User: The target is a phage tail protein from Flavobacteriaceae: MRIKIGTNEVYHETDATLNWQREFKEIASKDTTGVENTPGKSSWSLSSNAYARNAPGTENDLKAISDAGQSGVLVDVEFTDGVAGNVVFSGKAYIESFSVKSTNDETVTFDYSLKGNGVLMTGIAV

The starting binder is a nanobody, numbered sequentially along its chain: QVQLQESGGGLVQAGGSLRLSCAASGNTPTIAQMGWYRQAPGKERELVASITRGGLTDYADSVKGRFTISRDNAKNTVYLQMNSLKPEDTAVYYCAAARLRILLQGLRAEYEPAYWGQGTQVTVSS

Modelled complex:
Amino acid sequence: MRIKIGTNEVYHETDATLNWQREFKEIASKDTTGVENTPGKSSWSLSSNAYARNAPGTENDLKAISDAGQSGVLVDVEFTDGVAGNVVFSGKAYIESFSVKSTNDETVTFDYSLKGNGVLMTGIAV
Amino acid sequence: QVQLQESGGGLVQAGGSLRLSCAASGNTPTIAQMGWYRQAPGKERELVASITRGGLTDYADSVKGRFTISRDNAKNTVYLQMNSLKPEDTAVYYCAAARLRILLQGLRAEYEPAYWGQGTQVTVSS
């Protein structure tokens, strides 16, 4: 998801990936030659891959995510493109990992991954 | 699902001290930050001090150097030590607990106050 912030700022670029999956358990089938299954629990995860150094609020985000990750907070997550009427995904997660990279004092990138805890909800942006 | 129990308010003379306590119970893994807000008659509620689960603190300018927020992680309890009290500190003080919301629109992490105590009166006489 890419976001532009003003004409005098470096554009804020984020690659984020939301994964959702469900486990299935194979069950005994009567009179069939095919596999039958029963649905199990679902899980989800989210990764965010990079921030531009000049993006507004990046330092506050780094502090908050590092604090929550190292202290074990269960966070609220909302994944959206910000367009009214489009899908929003939401849920709760732990911060699974984060990394910070600095290159020659010009760019700081900040990546983190979230381990979903409980269900992922689907909604519509307003 | 989070209950906050406040204590420690009262009447004190200017220059005196009070210590407020706020104990959290219930779904405490969702709490990323706790803090104190105050509301004087005819005024809007304002942040006084906050502390994150990892221990990062913030204070209103009007109380810096006089108030100290601390937390006891084992008891899910935060304290506000209020020294050098002034008549201007007279207000109802509310404990608040905030969750951390990660918004992947705008690449932001925000503390969201979600739970409030009933308030405790602090009165500073001149």
């Amino acid at each position: 998801m890419r976001i532009k912030i003003g004409t005098n700022e470096v554009y804020h670029e984020t690659d984020a990936t939301l994964n959702w999956q469900r486990e299935f358990k194979e069950i005994a089938s009567k009179d069939t030659t095919g596999v039958e299954n029963t649905p199990g629990k679902s899980s989800w995860s989210l990764s965010s891959n990079a921030y531009a150094r000049n993006a507004p609020g990046t330092e506050n985000d780094l502090k908050a995510i590092s604090d929550a990750g190292q202290s074990g907070v269960l966070v609220d997550v909302e994944f959206t493109d910000g367009v009214a009427g489009n899908v929003v995904f939401s849920g709760k997660a732990y911060i699974e990992s984060f990394s910070v990279k600095s290159t020659n004092d010009e760019t700081v990138t900040f990546d983190y991954s979230l381990k979903g805890n409980g269900v992922l909800m689907t909604g519509i942006a307003v | 699902q989070v209950q906050l129990q406040e204590s420690g308010g009262g009447l004190v003379q200017a220059g005196g001290s009070l210590r407020l306590s706020c104990a959290a119970s219930g779904n405490t893994p969702t709490i990323a930050q706790m803090g104190w807000y105050r509301q004087a008659p005819g005024k809007e509620r304002e942040l006084v001090a906050s502390i994150t689960r990892g221990g990062l603190t913030d204070y209103a300018d009007s109380v810096k150097g006089r108030f100290t927020i601390s937390r006891d992680n084992a008891k899910n309890t935060v304290y506000l030590q209020m020294n050098s009290l002034k008549p201007e500190d007279t207000a109802v003080y509310y404990c608040a607990a905030a969750r951390l919301r990660i918004l992947l629109q705008g690449l932001r992490a925000e503390y969201e106050p979600a739970y409030w105590g009933q308030g405790t009166q602090v009165t500073v006489s001149s």

All structures here, and all gains, losses and ties in binding, are computed rather than measured.

What does the binder swap T52F do?

Advisor: T52, in CDR2, rests against target D67 and hydrogen bonds to it. With phenylalanine there, computed binding goes down. No reliable complex is predicted, but the ring lacks threonine's hydroxyl and may be too bulky beside the aspartate. The starting design remains the current lead.

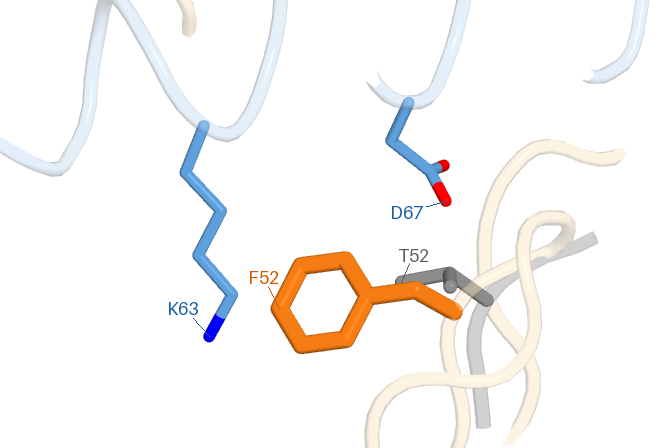
Binder swap T52F near target K63 and D67, with the old side chain gray, the new one orange and target residues blue. These views use one predicted model apiece and draw its polar contacts as dashes; the text follows the consensus of the predictions, so the two can differ.

User: What about A109V?

Advisor: A109, in CDR3, touches target D61 and makes a backbone hydrogen bond to it. This candidate is more likely to bind, by the model. V109 loses the hydrogen bond but stays against target D61 and also reaches I65, so added hydrophobic contact with that helix probably explains the gain. A109V joins the current lead.

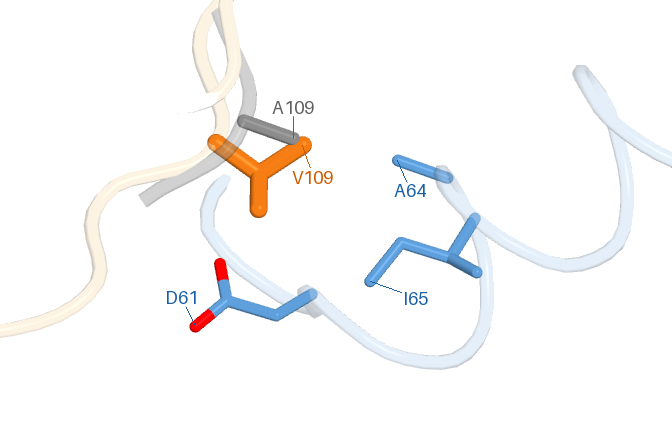
Binder swap A109V beside target D61, A64 and I65.

User: How do R53D and G106Y fare together?

Advisor: R53, in CDR2, lies against target S71 and V73 and hydrogen bonds to the S71 backbone. G106, in CDR3, has no consistent partner. The predicted effect is strongly negative, and the binder cannot be placed with confidence. Aspartate may be a poor substitute for a long hydrogen bond donor, or tyrosine may crowd the loop, but the two effects cannot be separated.

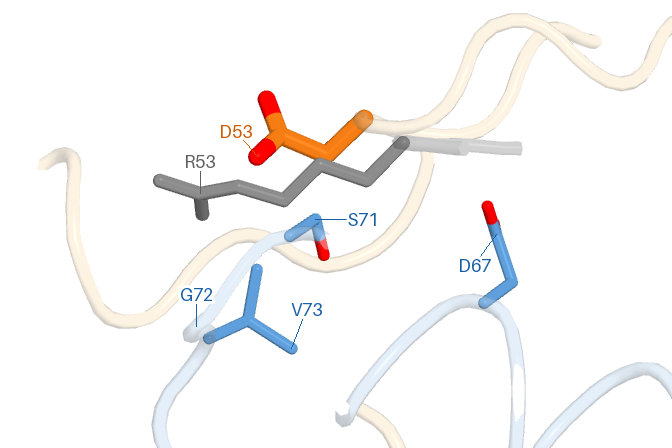
Binder swap R53D with target D67, S71, G72 and V73.

User: And G54E?

Advisor: G54, in CDR2, hydrogen bonds to target D67 through its backbone. Computed binding drops sharply, leaving no trustworthy structure. Glutamate would put a negative charge next to that aspartate, and it may also strain a turn that suits glycine.

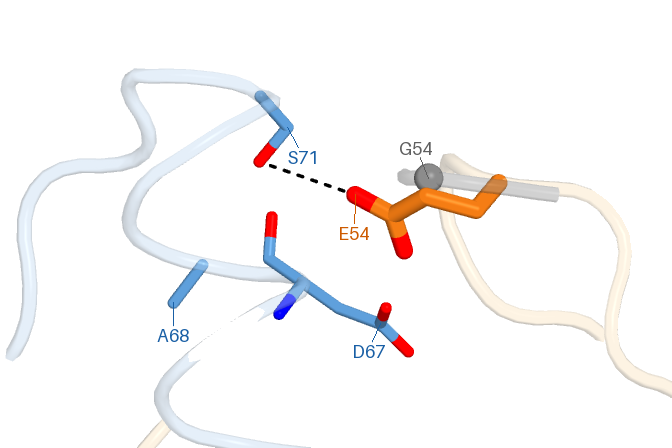
Binder swap G54E near target D67, A68 and S71.

User: What happens with I102G?

Advisor: I102, in CDR3, sets its side chain against target V75 while its backbone pairs with the target strand at D76 and E78. By the model, this candidate is far less likely to bind, and its position on the target is uncertain. Glycine removes the hydrophobic contact and probably loosens the segment that must line up with the strand.

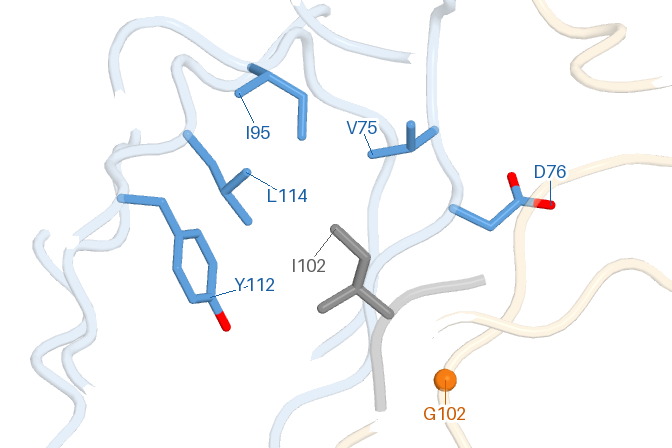
Binder swap I102G laid onto the earlier design's pose, with target V75, D76, I95, Y112 and L114.

User: What does T52H do?

Advisor: It replaces the threonine that touches and hydrogen bonds to target D67. The predicted effect is large and negative, with no dependable complex to inspect. Histidine can form hydrogen bonds, yet it loses ground as phenylalanine does, suggesting that a ring is the wrong size or shape here.

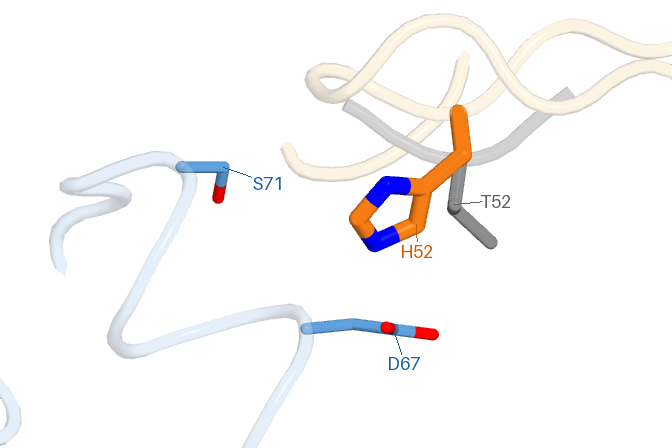
Binder swap T52H beside target D67 and S71.

User: How about I31R with L56I?

Advisor: I31, in CDR1, only grazes target V73, while L56, in CDR2, leans on target D67. Computed binding falls steeply, and no clear arrangement emerges. A long charged residue in CDR1 or branching near the CDR2 backbone could disturb the loops, but these modest contacts do not explain so large a loss.

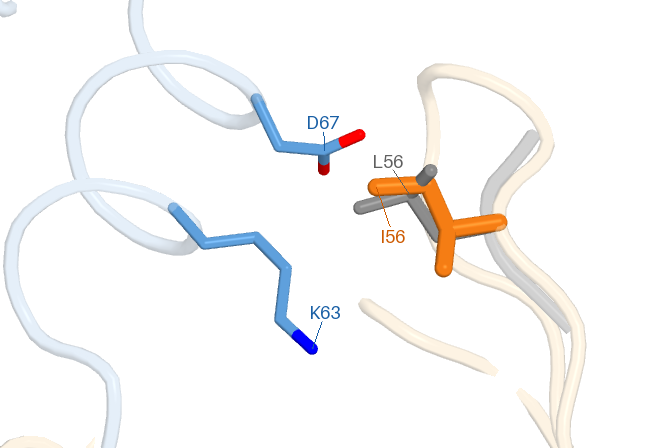
Binder swap L56I laid onto the earlier design's pose, near target K63 and D67.

User: What about G106V?

Advisor: G106 makes no lasting contact with the target in the current lead. The model finds this candidate much less likely to bind and cannot position it reliably. With no contact to lose, the cause may be loop shape: in this sequence context, CDR3 may struggle to accommodate a branched residue.

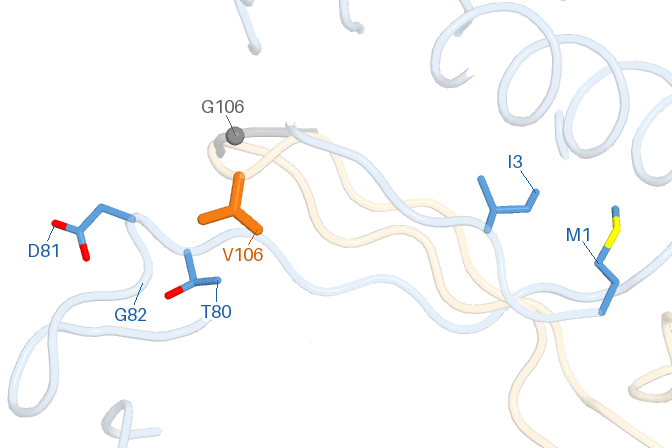
Binder swap G106V with target M1, I3, T80, D81 and G82.

User: And R53V?

Advisor: R53 touches target S71 and V73 and donates a hydrogen bond to the S71 backbone. The predicted effect is negative. Valine still touches both residues but cannot make that bond, and binder A32 loses contact with target V73. These losses appear to outweigh new contacts from binder Q105 and L107 to target G82 and H12, respectively. The current lead still carries only A109V.

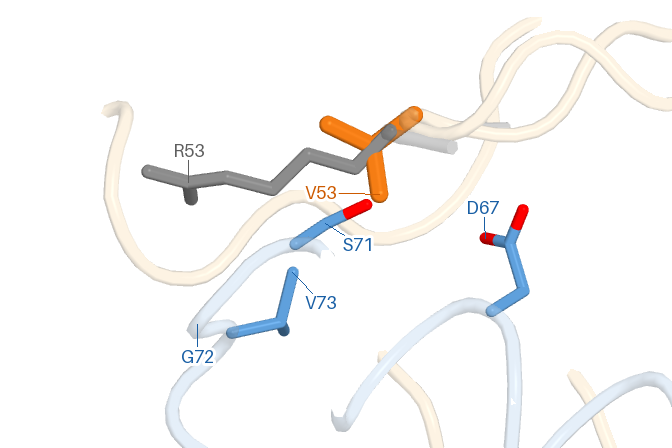
Binder swap R53V near target D67, S71, G72 and V73.

User: What comes of T30V plus Q105P?

Advisor: T30, in CDR1, sits against target L74, and Q105, in CDR3, just brushes target T80. Computed binding goes up. V30 stays on target L74 and P105 settles against target F79 and T80, although binder L100 loses contact with target A64. Valine may suit the nonpolar leucine better, and proline may steady the loop, but neither can be credited alone. Both enter the current lead.

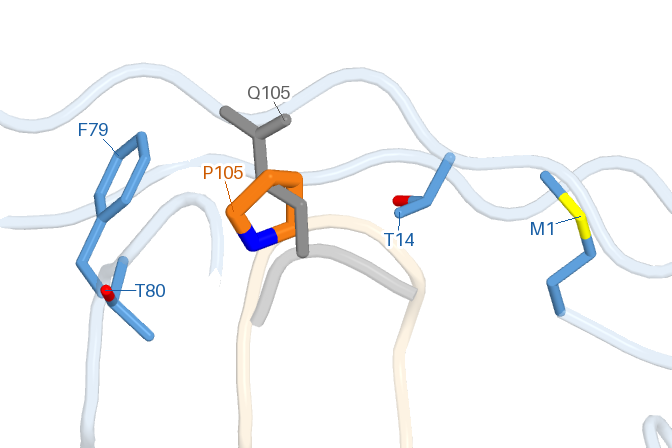
Binder swap Q105P with target M1, T14, F79 and T80.

User: How do R101H and V109N fare?

Advisor: Both are in CDR3, where R101 forms a salt bridge with target E78 and V109 contacts target D61 and I65. The predicted effect is strongly negative, and no convincing complex forms. Histidine is shorter than arginine and mostly uncharged, while asparagine brings a polar group to a hydrophobic contact. Either or both could be responsible.

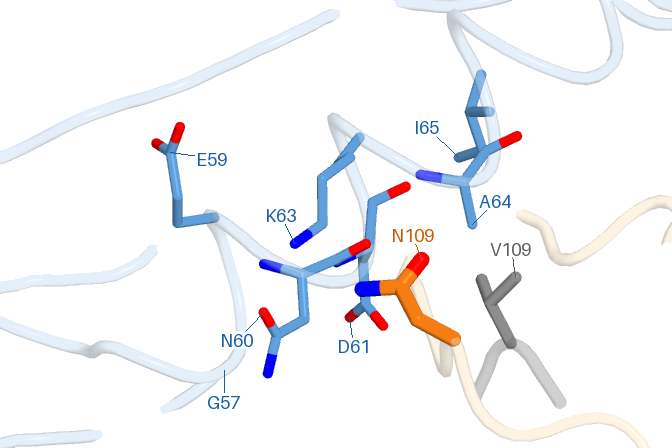
Binder swap V109N laid onto the earlier design's pose, with target residues including D61, A64 and I65.

User: What about P29E together with G106V?

Advisor: P29, in CDR1, shares a backbone hydrogen bond with target L74, and G106 now lightly touches target M1 and T14. This candidate is more likely to bind, by the model, and becomes the current lead. E29 keeps the backbone bond and also lies against target L74. V106 only skims target T14, but binder P105 gains a backbone hydrogen bond to that residue.

G106V alone sharply lowers computed binding in the earlier background, so context matters. The neighboring proline may now shape the loop to accept valine, or P29E may offset its cost.

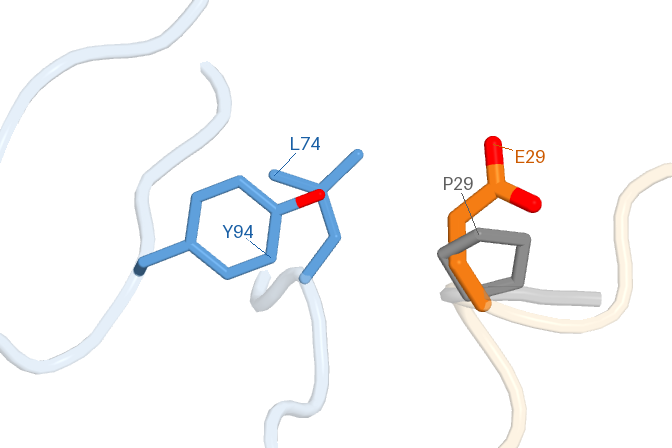
Binder swap P29E beside target L74 and Y94.

User: What do L56Y and I102L do?

Advisor: L56 rests on target D67, while I102 contacts target V75 and pairs with the backbone of D76 and E78. Computed binding is about unchanged. Both new residues keep those contacts, with Y56 adding target K63 and L102 adding target L114, but binder T52 no longer sits snugly against target D67. The gains and loss may cancel, and neither swap is kept.

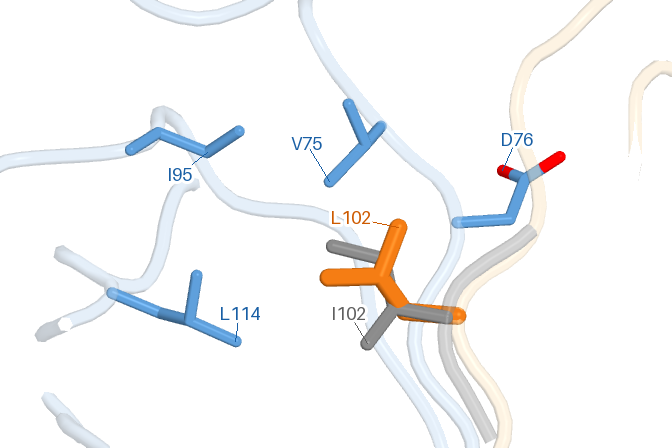
Binder swap I102L, from the candidate with L56Y, near target V75, D76, I95 and L114.

User: And G55I with I102L?

Advisor: G55, in CDR2, has only glancing contact with target D67, and I102 lies along target V75, D76 and E78. The predicted effect is neutral. I55 hardly engages the aspartate either, while L102 again reaches target L114. Binder L104 gains contact with target Y112, but R53 loses its hydrogen bond to target S71, plausibly an even trade. The current lead stands.

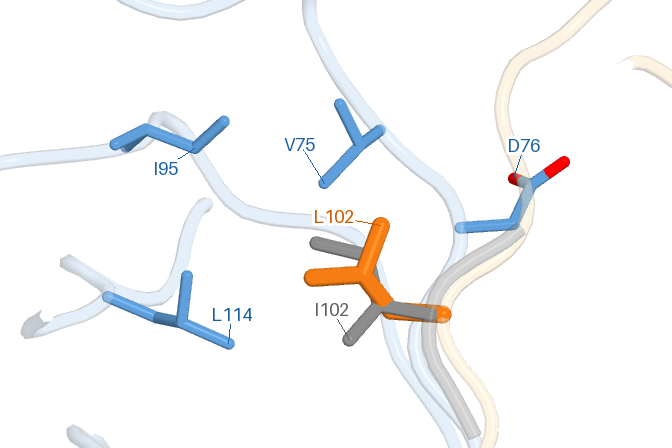
Binder swap I102L, from the candidate with G55I, near target V75, D76, I95 and L114.

User: What does I102L do by itself?

Advisor: I102 supplies the contact with target V75 and the backbone bonds to D76 and E78. By the model, the leucine candidate is about as likely to bind, so isoleucine stays. L102 preserves those interactions and adds target L114 without evident benefit. Set beside I102G, this suggests that hydrophobic bulk matters more than its branching. It also implies that L56Y and G55I have little net effect alongside leucine.

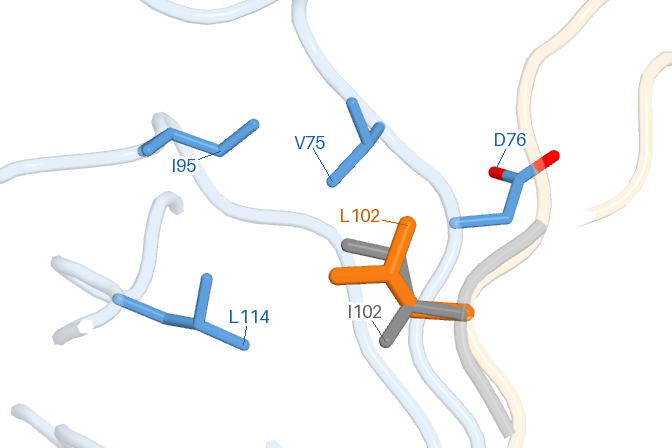
Binder swap I102L with target V75, D76, I95 and L114.

User: How about R101W with L107I?

Advisor: R101 makes the salt bridge to target E78, and L107, also in CDR3, nestles against target D61, F110 and Y112. Computed binding goes down. W101 touches target D76 and E78 without pairing charges, and I107 exchanges the leucine's partners for target T14. Binder P105 also loses its hydrogen bond to T14. New contacts from binder I102 to target I65 and Y112, and from binder L104 to target S48, apparently fail to compensate. Either swap could drive the loss, and both are dropped.

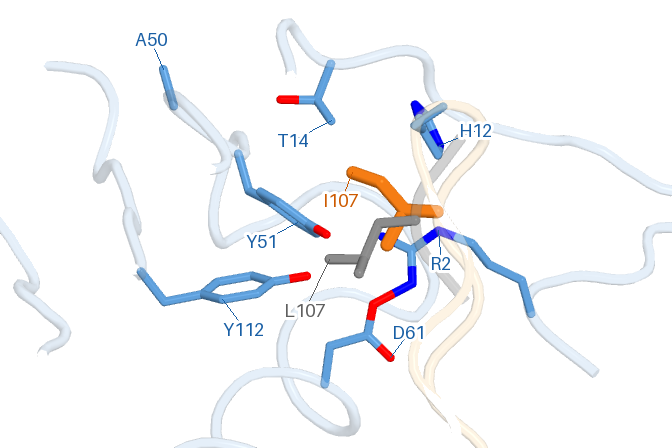
Binder swap L107I with target residues including H12, T14, D61 and Y112.

User: Which design comes out best, and what does this target want from a binder?

Advisor: The best carries P29E, T30V, Q105P, G106V and A109V: QVQLQESGGGLVQAGGSLRLSCAASGNTEVIAQMGWYRQAPGKERELVASITRGGLTDYADSVKGRFTISRDNAKNTVYLQMNSLKPEDTAVYYCAAARLRILLPVLRVEYEPAYWGQGTQVTVSS

By the model, it is far more likely to bind than the starting nanobody, although confidence in its interface is moderate.

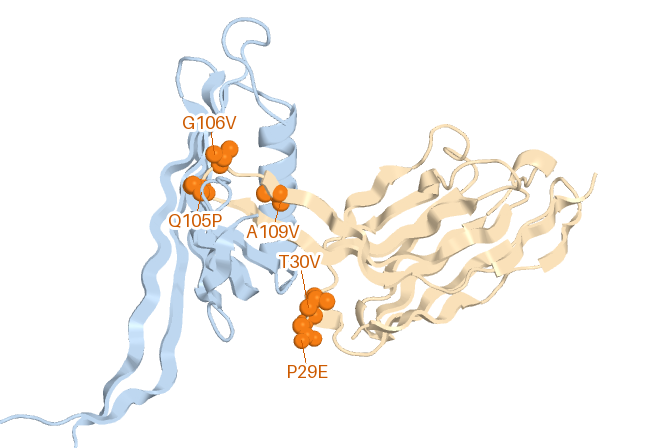
The final complex, with the target pale blue, the binder pale orange and side chains that differ from the start as orange spheres.

The predictions favor a CDR3 that runs along the target strand, with binder L100, I102 and L104 pairing with the backbone at target D76, E78 and T80. Binder position 102 calls for a bulky aliphatic side chain, either isoleucine or leucine. Valine at binder position 109, reaching target I65, is the only gain traced to a single swap. Keeping binder R101 opposite target E78, and L107 against target F110 and Y112, also looks favorable, though that evidence comes from paired swaps.

In CDR2, the predictions prefer small hydrogen bonding residues, T52 and G54, at target D67, with R53 reaching the backbone of target S71. Binder positions 55 and 56 seem able to accept some changes. Binder E29 and V30 at target L74, and P105 and V106 near target T14, are favored in the combinations tried.

The swaps to avoid in the binder, by these predictions, are rings at 52, glutamate at 54, glycine at 102 and replacements that remove the hydrogen bond at 53. Adding bulk at 106 is risky, since its predicted effect depends on the rest of the sequence.